Substitutions in an antibody Fv against YwzG

The target was the DNA-binding protein YwzG, or possibly one domain of it: MSQQEMLKGNTETLLLSLLLLEPMYGYQIVKEINTRSSGYFDFKEGTLYPALHRMERDGLIEGRWQNTPGGMRRRYYYITLKGRFVLTDRQAEWQRFSRAMNSVIARSTVQPEG

The starting antibody Fv, numbered sequentially along each chain, was: VH: EVQLQQSGPELVQPGASVKISCKTSGYSFTDSSMHWVKQSHGKSLEWIGGILPDSGKTSYKQSFKDKATLTVDKSSSTAYMELNSLTSEDSAVYYCATDFGLYWGQGTLVTVSA VL: DILLTQSPAILSVSPGERVSFSCRASQSVIKNLHWFQQRINGSPRLLIEYASRLLSGIPSRFSGSGSGTDFTLTINSVESEDIADYYCQQWFQLPATFGSGTKLEIK

Co-folded model of the target and the binder:
Amino acid sequence: MSQQEMLKGNTETLLLSLLLLEPMYGYQIVKEINTRSSGYFDFKEGTLYPALHRMERDGLIEGRWQNTPGGMRRRYYYITLKGRFVLTDRQAEWQRFSRAMNSVIARSTVQPEG
Amino acid sequence: EVQLQQSGPELVQPGASVKISCKTSGYSFTDSSMHWVKQSHGKSLEWIGGILPDSGKTSYKQSFKDKATLTVDKSSSTAYMELNSLTSEDSAVYYCATDFGLYWGQGTLVTVSA
Amino acid sequence: DILLTQSPAILSVSPGERVSFSCRASQSVIKNLHWFQQRINGSPRLLIEYASRLLSGIPSRFSGSGSGTDFTLTINSVESEDIADYYCQQWFQLPATFGSGTKLEIK
Repeated sequence: MSQQEMLKGNTETLLLSLLLLEPMYGYQIVKEINTRSSGYFDFKEGTLYPALHRMERDGLIEGRWQNTPGGMRRRYYYITLKGRFVLTDRQAEWQRFSRAMNSVIARSTVQPEG
Repeated sequence: EVQLQQSGPELVQPGASVKISCKTSGYSFTDSSMHWVKQSHGKSLEWIGGILPDSGKTSYKQSFKDKATLTVDKSSSTAYMELNSLTSEDSAVYYCATDFGLYWGQGTLVTVSA
Repeated sequence: DILLTQSPAILSVSPGERVSFSCRASQSVIKNLHWFQQRINGSPRLLIEYASRLLSGIPSRFSGSGSGTDFTLTINSVESEDIADYYCQQWFQLPATFGSGTKLEIK
């Protein structure tokens, strides 16, 4: 199973989790996901921006132009209040899913994760 | 122009319930979250909870879960908060506000007489 | 719950002075720290979102700074209309919380 198939249905949760920490522009988001996942998630801009666009249309995030510390203008993405509520729901569902998966896998031949 | 118009002051007996309304105009009611905030005399602001009008999903501060009930009527673009089992400690000004405080109602004074 | 501690409780200044309001969070909220003004008998009014972003229509004499746990609201040259209570707020973690407020007075 490819990492992109594993990301299916979870991209919004990852992006909202990062943007809760602080507003970020696209390059920052890619860097932070790769760093925090120790390279497991290798987001490309071609995957990232369509997701950001959908999330903006759904009201989960908001893009704003502002200067970086280096003086370049970048589009920063901000989590909205709606996004904060959706993130809470998605985190709860992930926990339920993970527990169910681990219960089945751990009782068979597949070793449980840490 | 965005407006949040709250119902008028309430003078009530201990043990009673009160339902405060917050009628909105000038923005898309379902595109923003609605929040309720308590301000006791001489004290700071206290977030009670919020509601997403499109789904009716709520989140409450734990201390208000058994005290407050948030609802909406999408057809009238009106949010409601019901406070039950009133005591003198519930005497306060109650505000509705969008998106954690982007726009605020004028406040509703609730006085619980002994 | 994230506690927001504002200091001092009261600031007394003369017109035209620079004044700063402090807000300290009990744990990091990164930049999810917002500032409100409340004039006597008025509703709260959002001044600054995300630590430093001034809302449209707010005078440029207001500014905000900080990240993590330590945040500052500054009025560069105080005017009489700035007499109010000032609150910080976070919603990085639910429940959202407010600071206890700082009252600005004119001498």

The structures and binding effects described here were predicted by computation, and none was measured in an experiment.

The first mutant carried light-chain R53G, in CDR-L2, and predicted affinity fell. The arginine had hydrogen-bonded to Q66 and Y78 on the target's strands and had lain against the tyrosine. With glycine, the model could not place the antibody reliably, so no new contacts could be read. Losing a long hydrogen-bond donor was the likely cost, and the starting design remained the running best.

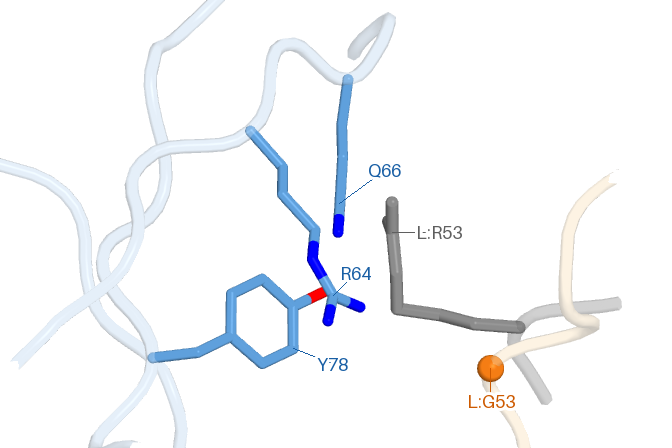
Light-chain R53G is shown near target R64, Q66 and Y78, with the old side chain gray, the new one orange and target residues blue, as in all the close-ups. In every panel, a dashed line is a polar contact in that particular model; the description keeps to bonds found in a majority of the models.

With light-chain I30A, in CDR-L1, computed binding went up sharply. Alanine still touched target L21, as isoleucine had, but its neighbors gained contacts. Light-chain K31 formed a backbone-to-backbone hydrogen bond with target L21 and a salt bridge with target E22, while light-chain N32 bonded to the backbone of target L20. A salt bridge between heavy-chain D54 and target K82 was lost. The smaller side chain probably let the loop settle against the end of the target helix. This mutant became the running best.

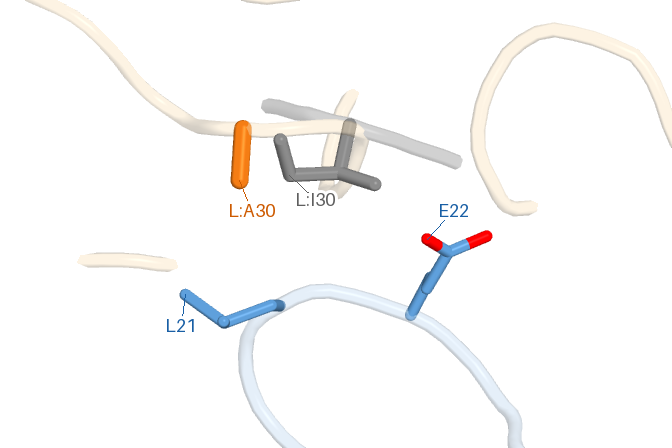
Light-chain I30A is shown with target L21 and E22.

Light-chain Q93T, in CDR-L3, left predicted affinity about where it was. Glutamine had only grazed target R84, and the shorter threonine did the same. Neither polar side chain seemed to contribute much, and the substitution was not kept.

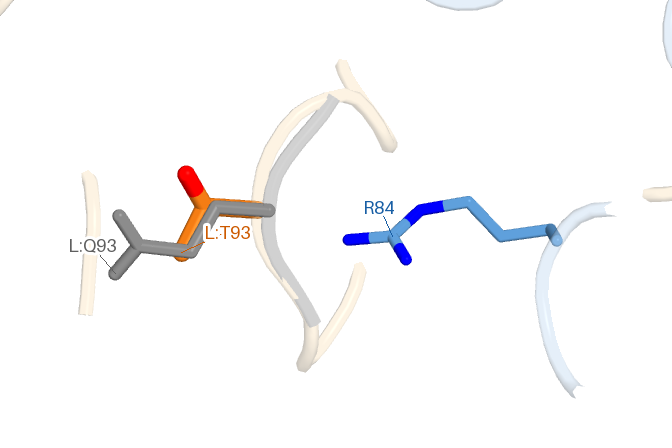
Light-chain Q93T is shown beside target R84.

The mutant with heavy-chain S59A, in CDR-H2, was about as likely to bind as the running best, by the model. Both serine and alanine rested against target F85, suggesting that this contact did not need the hydroxyl. Light-chain R53 gained a hydrogen bond to the backbone of target P23, without evident benefit. Serine stayed.

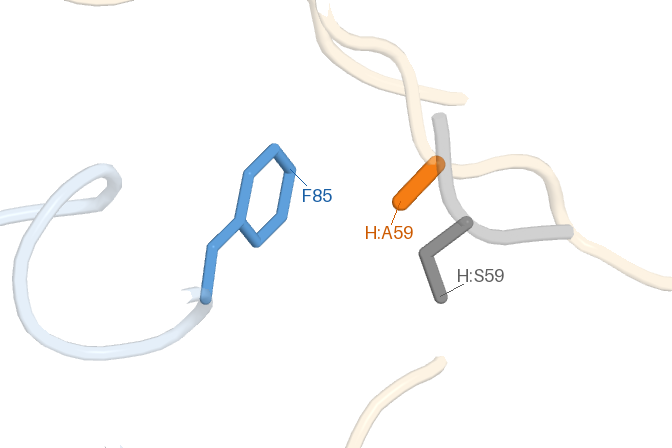
Heavy-chain S59A is shown beside target F85.

Next came heavy-chain D99E, in CDR-H3, and predicted affinity rose. Aspartate had made only marginal contact with target L81 in the running best. Glutamate lay against target T80 and hydrogen-bonded to the backbone of L81. Its extra methylene apparently gave the carboxylate the reach to accept a bond where the target's loop turned into a helix. The bond from light-chain R53 to target P23 also appeared, though it had brought no gain in the previous mutant. The glutamate joined light-chain A30 in the running best.

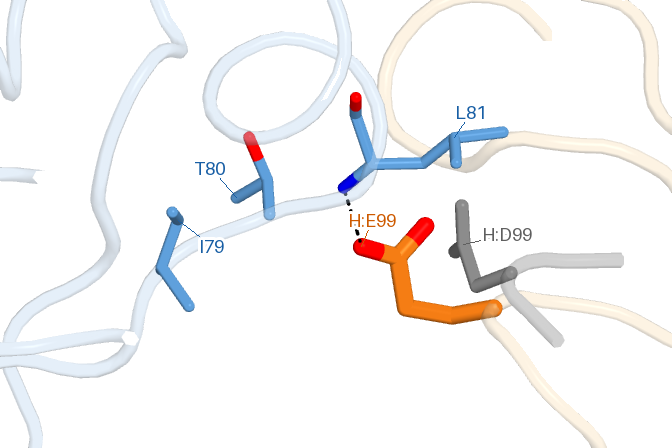
Heavy-chain D99E is shown with target I79, T80 and L81.

Computed binding held level with light-chain S52N, in CDR-L2. Neither serine nor asparagine made a lasting contact with the target. The salt bridge from heavy-chain D54 to target K82 returned, a hint that this pair alone counted for little. The substitution was set aside.

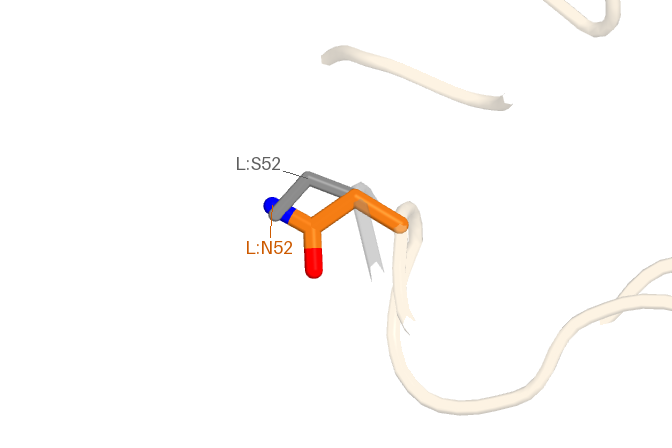
Light-chain S52N is shown with no target residue near enough to be drawn.

Heavy-chain S33A, in CDR-H1, made the antibody more likely to bind, by the model. Serine and alanine both touched target L81, but a methyl group is a more natural neighbor for leucine than a hydroxyl, which is costly to bury without a partner. Elsewhere, heavy-chain F100 gained contact with target E62 and Y78, and heavy-chain D54 paired with target K82. Light-chain W91 lost contact with target I79, and light-chain F92 lost a backbone hydrogen bond to target R84. The gain may have come from both the less polar setting for L81 and this resettling. The mutant became the running best, now with heavy-chain A33 and E99 and light-chain A30.

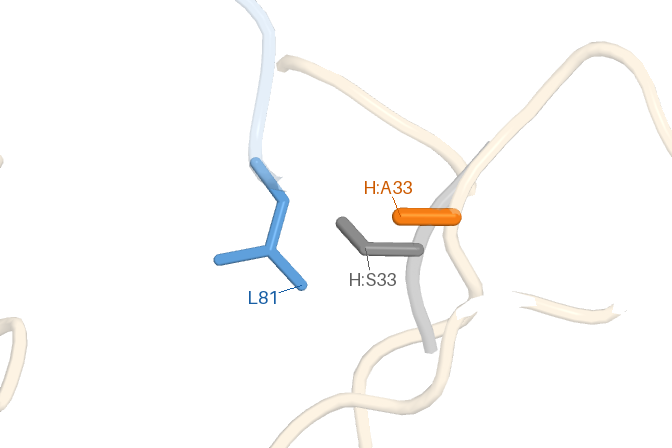
Heavy-chain S33A is shown beside target L81.

Light-chain L55M, in CDR-L2, made no real difference to predicted affinity. Leucine had no persistent contact with the target, and the more flexible methionine found none either. Leucine was retained.

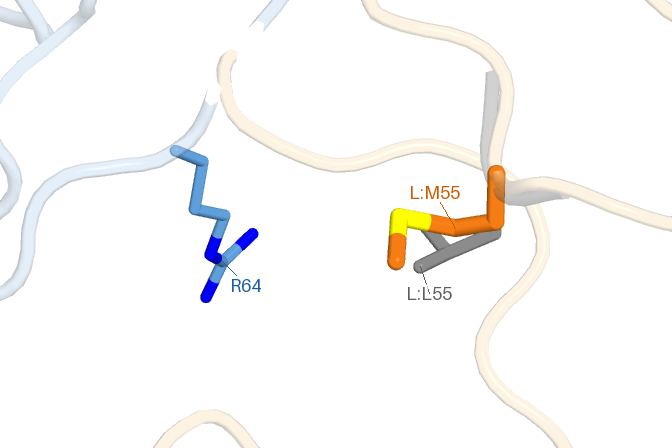
Light-chain L55M is shown with target R64.

For light-chain W91F, in CDR-L3, computed binding was essentially unchanged. Tryptophan had touched target L81 and R84, and its backbone had hydrogen-bonded to R84. Phenylalanine gave up L81 but preserved both interactions with the arginine. The smaller aromatic ring therefore seemed sufficient, but it offered no advantage and was not adopted.

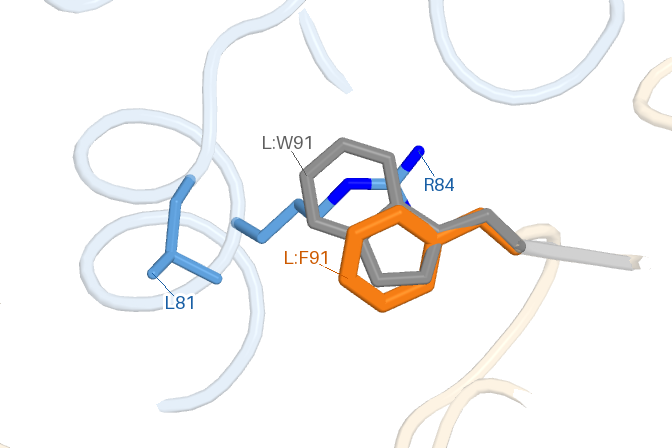
Light-chain W91F is shown with target L81 and R84.

Predicted affinity also stayed flat with light-chain L94I, in the same loop. Leucine had brushed target L81 and R84, whereas isoleucine, branched closer to the backbone, made no consistent contact. The salt bridge between heavy-chain D54 and target K82 disappeared as well. Both losses appeared easy to absorb, and the running best stood.

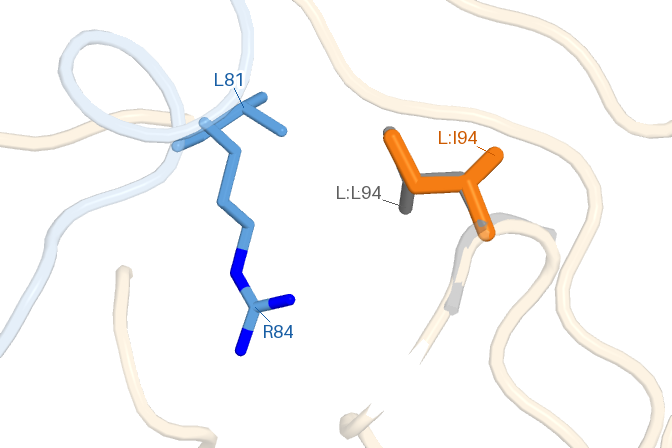
Light-chain L94I is shown with target L81 and R84.

Heavy-chain T58R, in CDR-H2, left the antibody about as likely to bind as before, by the model. Threonine had been at the fringe of target F85, and so was arginine. The added length and positive charge found no new partner, and the substitution was dropped.

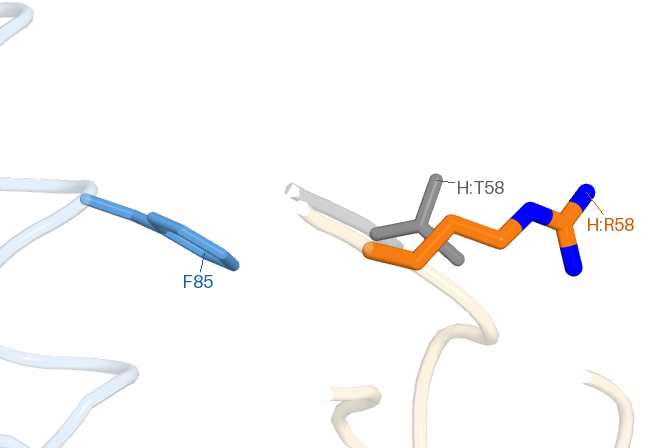
Heavy-chain T58R is shown near target F85.

With heavy-chain G50Y, also in CDR-H2, predicted affinity fell steeply. Glycine had only just reached target L81. Tyrosine made contact with target F85, but heavy-chain H35 lost L81, and heavy-chain L52 lost both L81 and F85. New contacts from heavy-chain F100 to target L81, and from light-chain W91 to target L20 and I79, did not compensate. The ring probably filled space that the target helix needed in order to sit against the heavy chain. Glycine stayed.

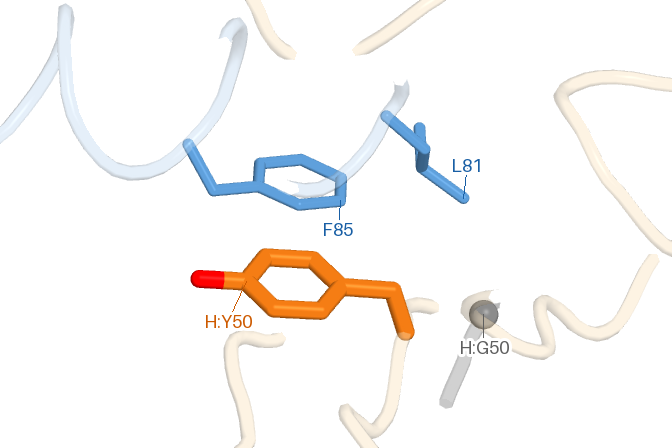
Heavy-chain G50Y is shown with target L81 and F85.

Heavy-chain L52R, further along CDR-H2, sent computed binding far down. Leucine had spanned L81, K82 and F85 on one face of the target helix. Arginine kept only K82 and placed its own positive charge close to that lysine. Heavy-chain D54 lost its salt bridge to K82, and heavy-chain K57 lost both its contact with target F85 and its salt bridge to target D89. Light-chain W91, F92 and L94 picked up contacts with target I79 or R84, to little avail. Charge repulsion likely compounded the loss of a hydrophobic fit, and the mutant was not carried forward.

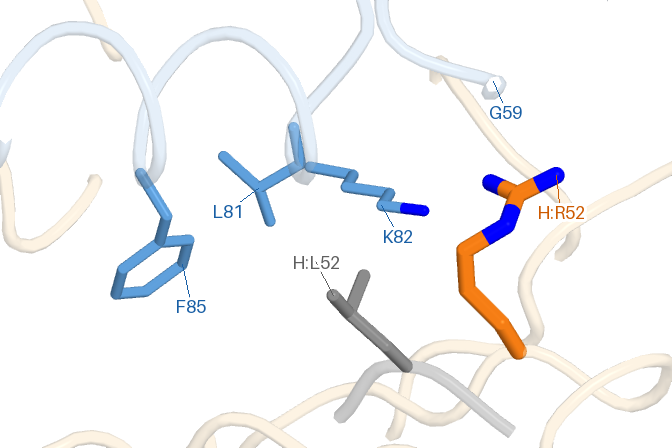
Heavy-chain L52R is shown with target G59, L81, K82 and F85.

The mutant with heavy-chain L52W was less likely to bind than the running best, by the model. Tryptophan also touched only target K82, giving up L81 and F85. Heavy-chain D54 lost its salt bridge, and light-chain W91 lost target L81 and its backbone bond to target R84, although other contacts formed, including one from heavy-chain E99 to L81. Hydrophobic character was evidently not enough, perhaps because the broad ring could not fit where leucine did. The running best was unchanged.

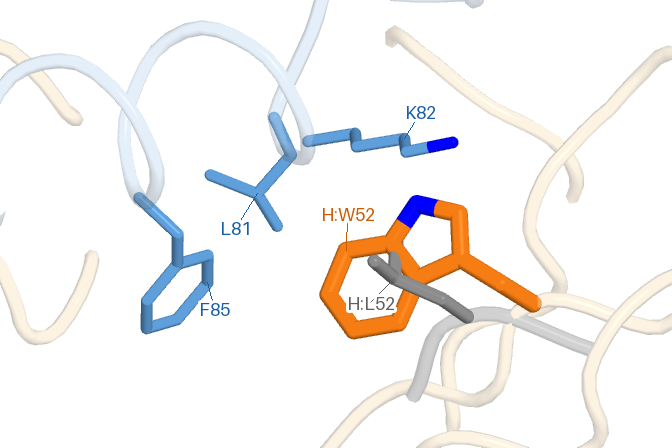
Heavy-chain L52W is shown with target L81, K82 and F85.

Light-chain F92Y, in CDR-L3, neither raised nor lowered predicted affinity appreciably. Both rings lay against target L20 and L21, and the added hydroxyl made no new bond. The shared aromatic surface seemed to do the work, and phenylalanine was kept.

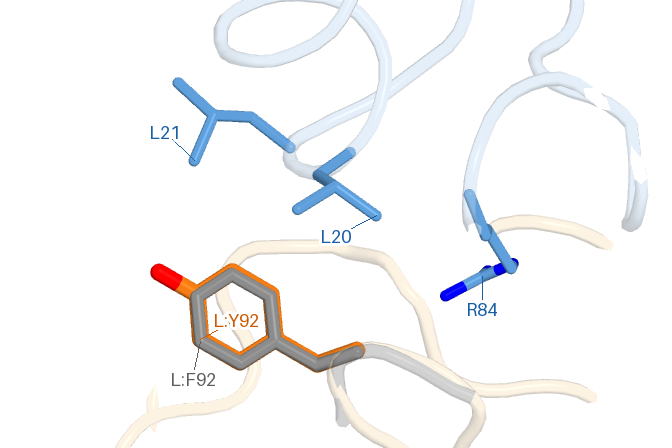
Light-chain F92Y is shown with target L20, L21 and R84.

Computed binding went down with heavy-chain L52Y. Like arginine and tryptophan, tyrosine retained target K82 but lost L81 and F85. Heavy-chain F100 lost target E62, and the backbone bond to target R84 passed from light-chain W91 to F92. Heavy-chain E99 gained target L81 and light-chain W91 gained target T80, without making up the difference. Every larger replacement had lost the same hydrophobic partners, which suggested that leucine's compact, branched shape mattered. Leucine stayed.

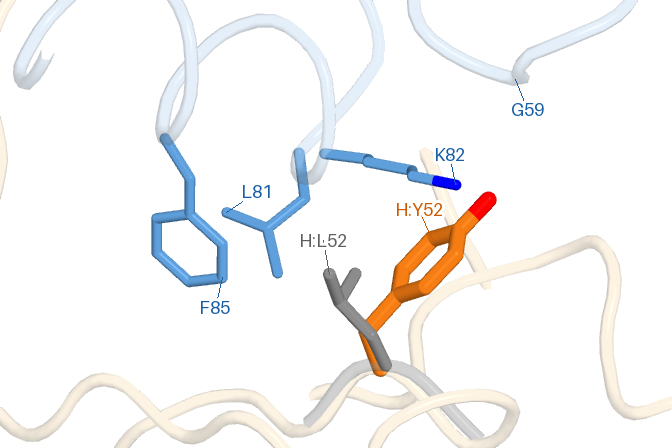
Heavy-chain L52Y is shown with target G59, L81, K82 and F85.

With heavy-chain E99L, in CDR-H3, predicted affinity fell a long way. Glutamate had touched target T80 and bonded to the backbone of target L81, whereas leucine, whose side chain cannot hydrogen-bond, made no stable contact. Heavy-chain F100 shifted from target E62 and R64 toward L81, heavy-chain K57 lost target F85, and light-chain W91 gained target L20 and I79. Taken with the earlier aspartate, this suggested that the position needed both reach and a hydrogen-bond acceptor. Glutamate was retained.

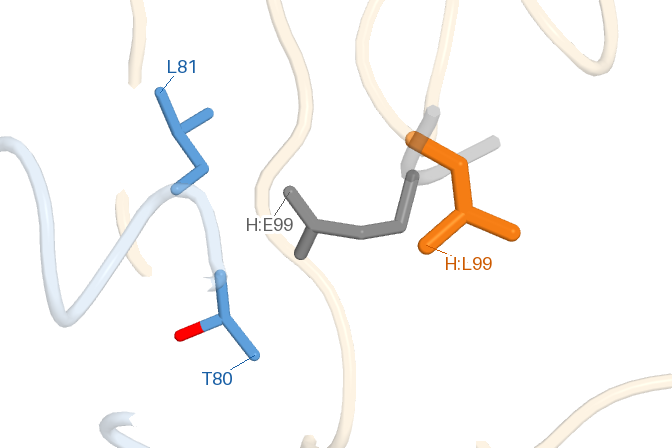
Heavy-chain E99L is shown with target T80 and L81.

The best design overall combined light-chain I30A with heavy-chain D99E and S33A. Its predicted affinity was far above that of the start, and its interface was modelled with confidence. Its sequence was: VH: EVQLQQSGPELVQPGASVKISCKTSGYSFTDSAMHWVKQSHGKSLEWIGGILPDSGKTSYKQSFKDKATLTVDKSSSTAYMELNSLTSEDSAVYYCATEFGLYWGQGTLVTVSA VL: DILLTQSPAILSVSPGERVSFSCRASQSVAKNLHWFQQRINGSPRLLIEYASRLLSGIPSRFSGSGSGTDFTLTINSVESEDIADYYCQQWFQLPATFGSGTKLEIK

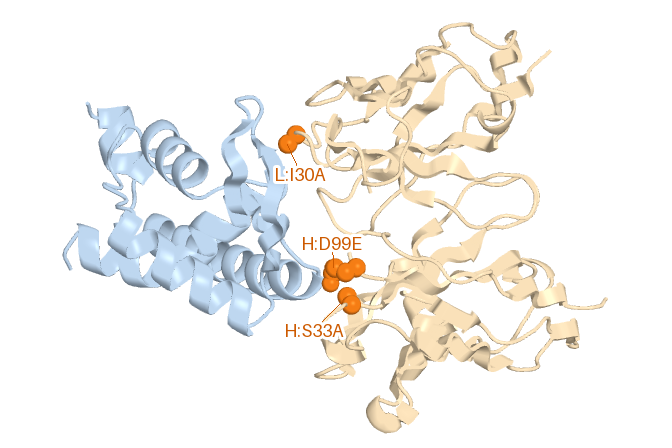
The whole final complex is shown with the target pale blue, the binder pale orange and the side chains that differ from the start as orange spheres.

What did this target want from a binder? Around its helix bearing L81, K82 and F85, the predictions favored a close, compact fit: alanine at heavy-chain 33, glycine rather than tyrosine at heavy-chain 50, and leucine at heavy-chain 52. They favored glutamate at heavy-chain 99, long enough to reach the backbone of target L81. Heavy-chain H35, K57 and F100 filled out the modelled interface, although they were never varied.

On the light chain, the predictions favored a small residue at 30, with K31 and N32 engaging target L20 to E22, and arginine at 53 facing the target's strands. Either aromatic residue tried at light-chain 91 or 92 served against target R84 or L20 and L21, while swaps at the fringe gained nothing. The things to avoid, by the model, were bulk at heavy-chain 50 and 52, positive charge at heavy-chain 52 beside target K82, and removal of the hydrogen-bonding side chains at heavy-chain 99 and light-chain 53.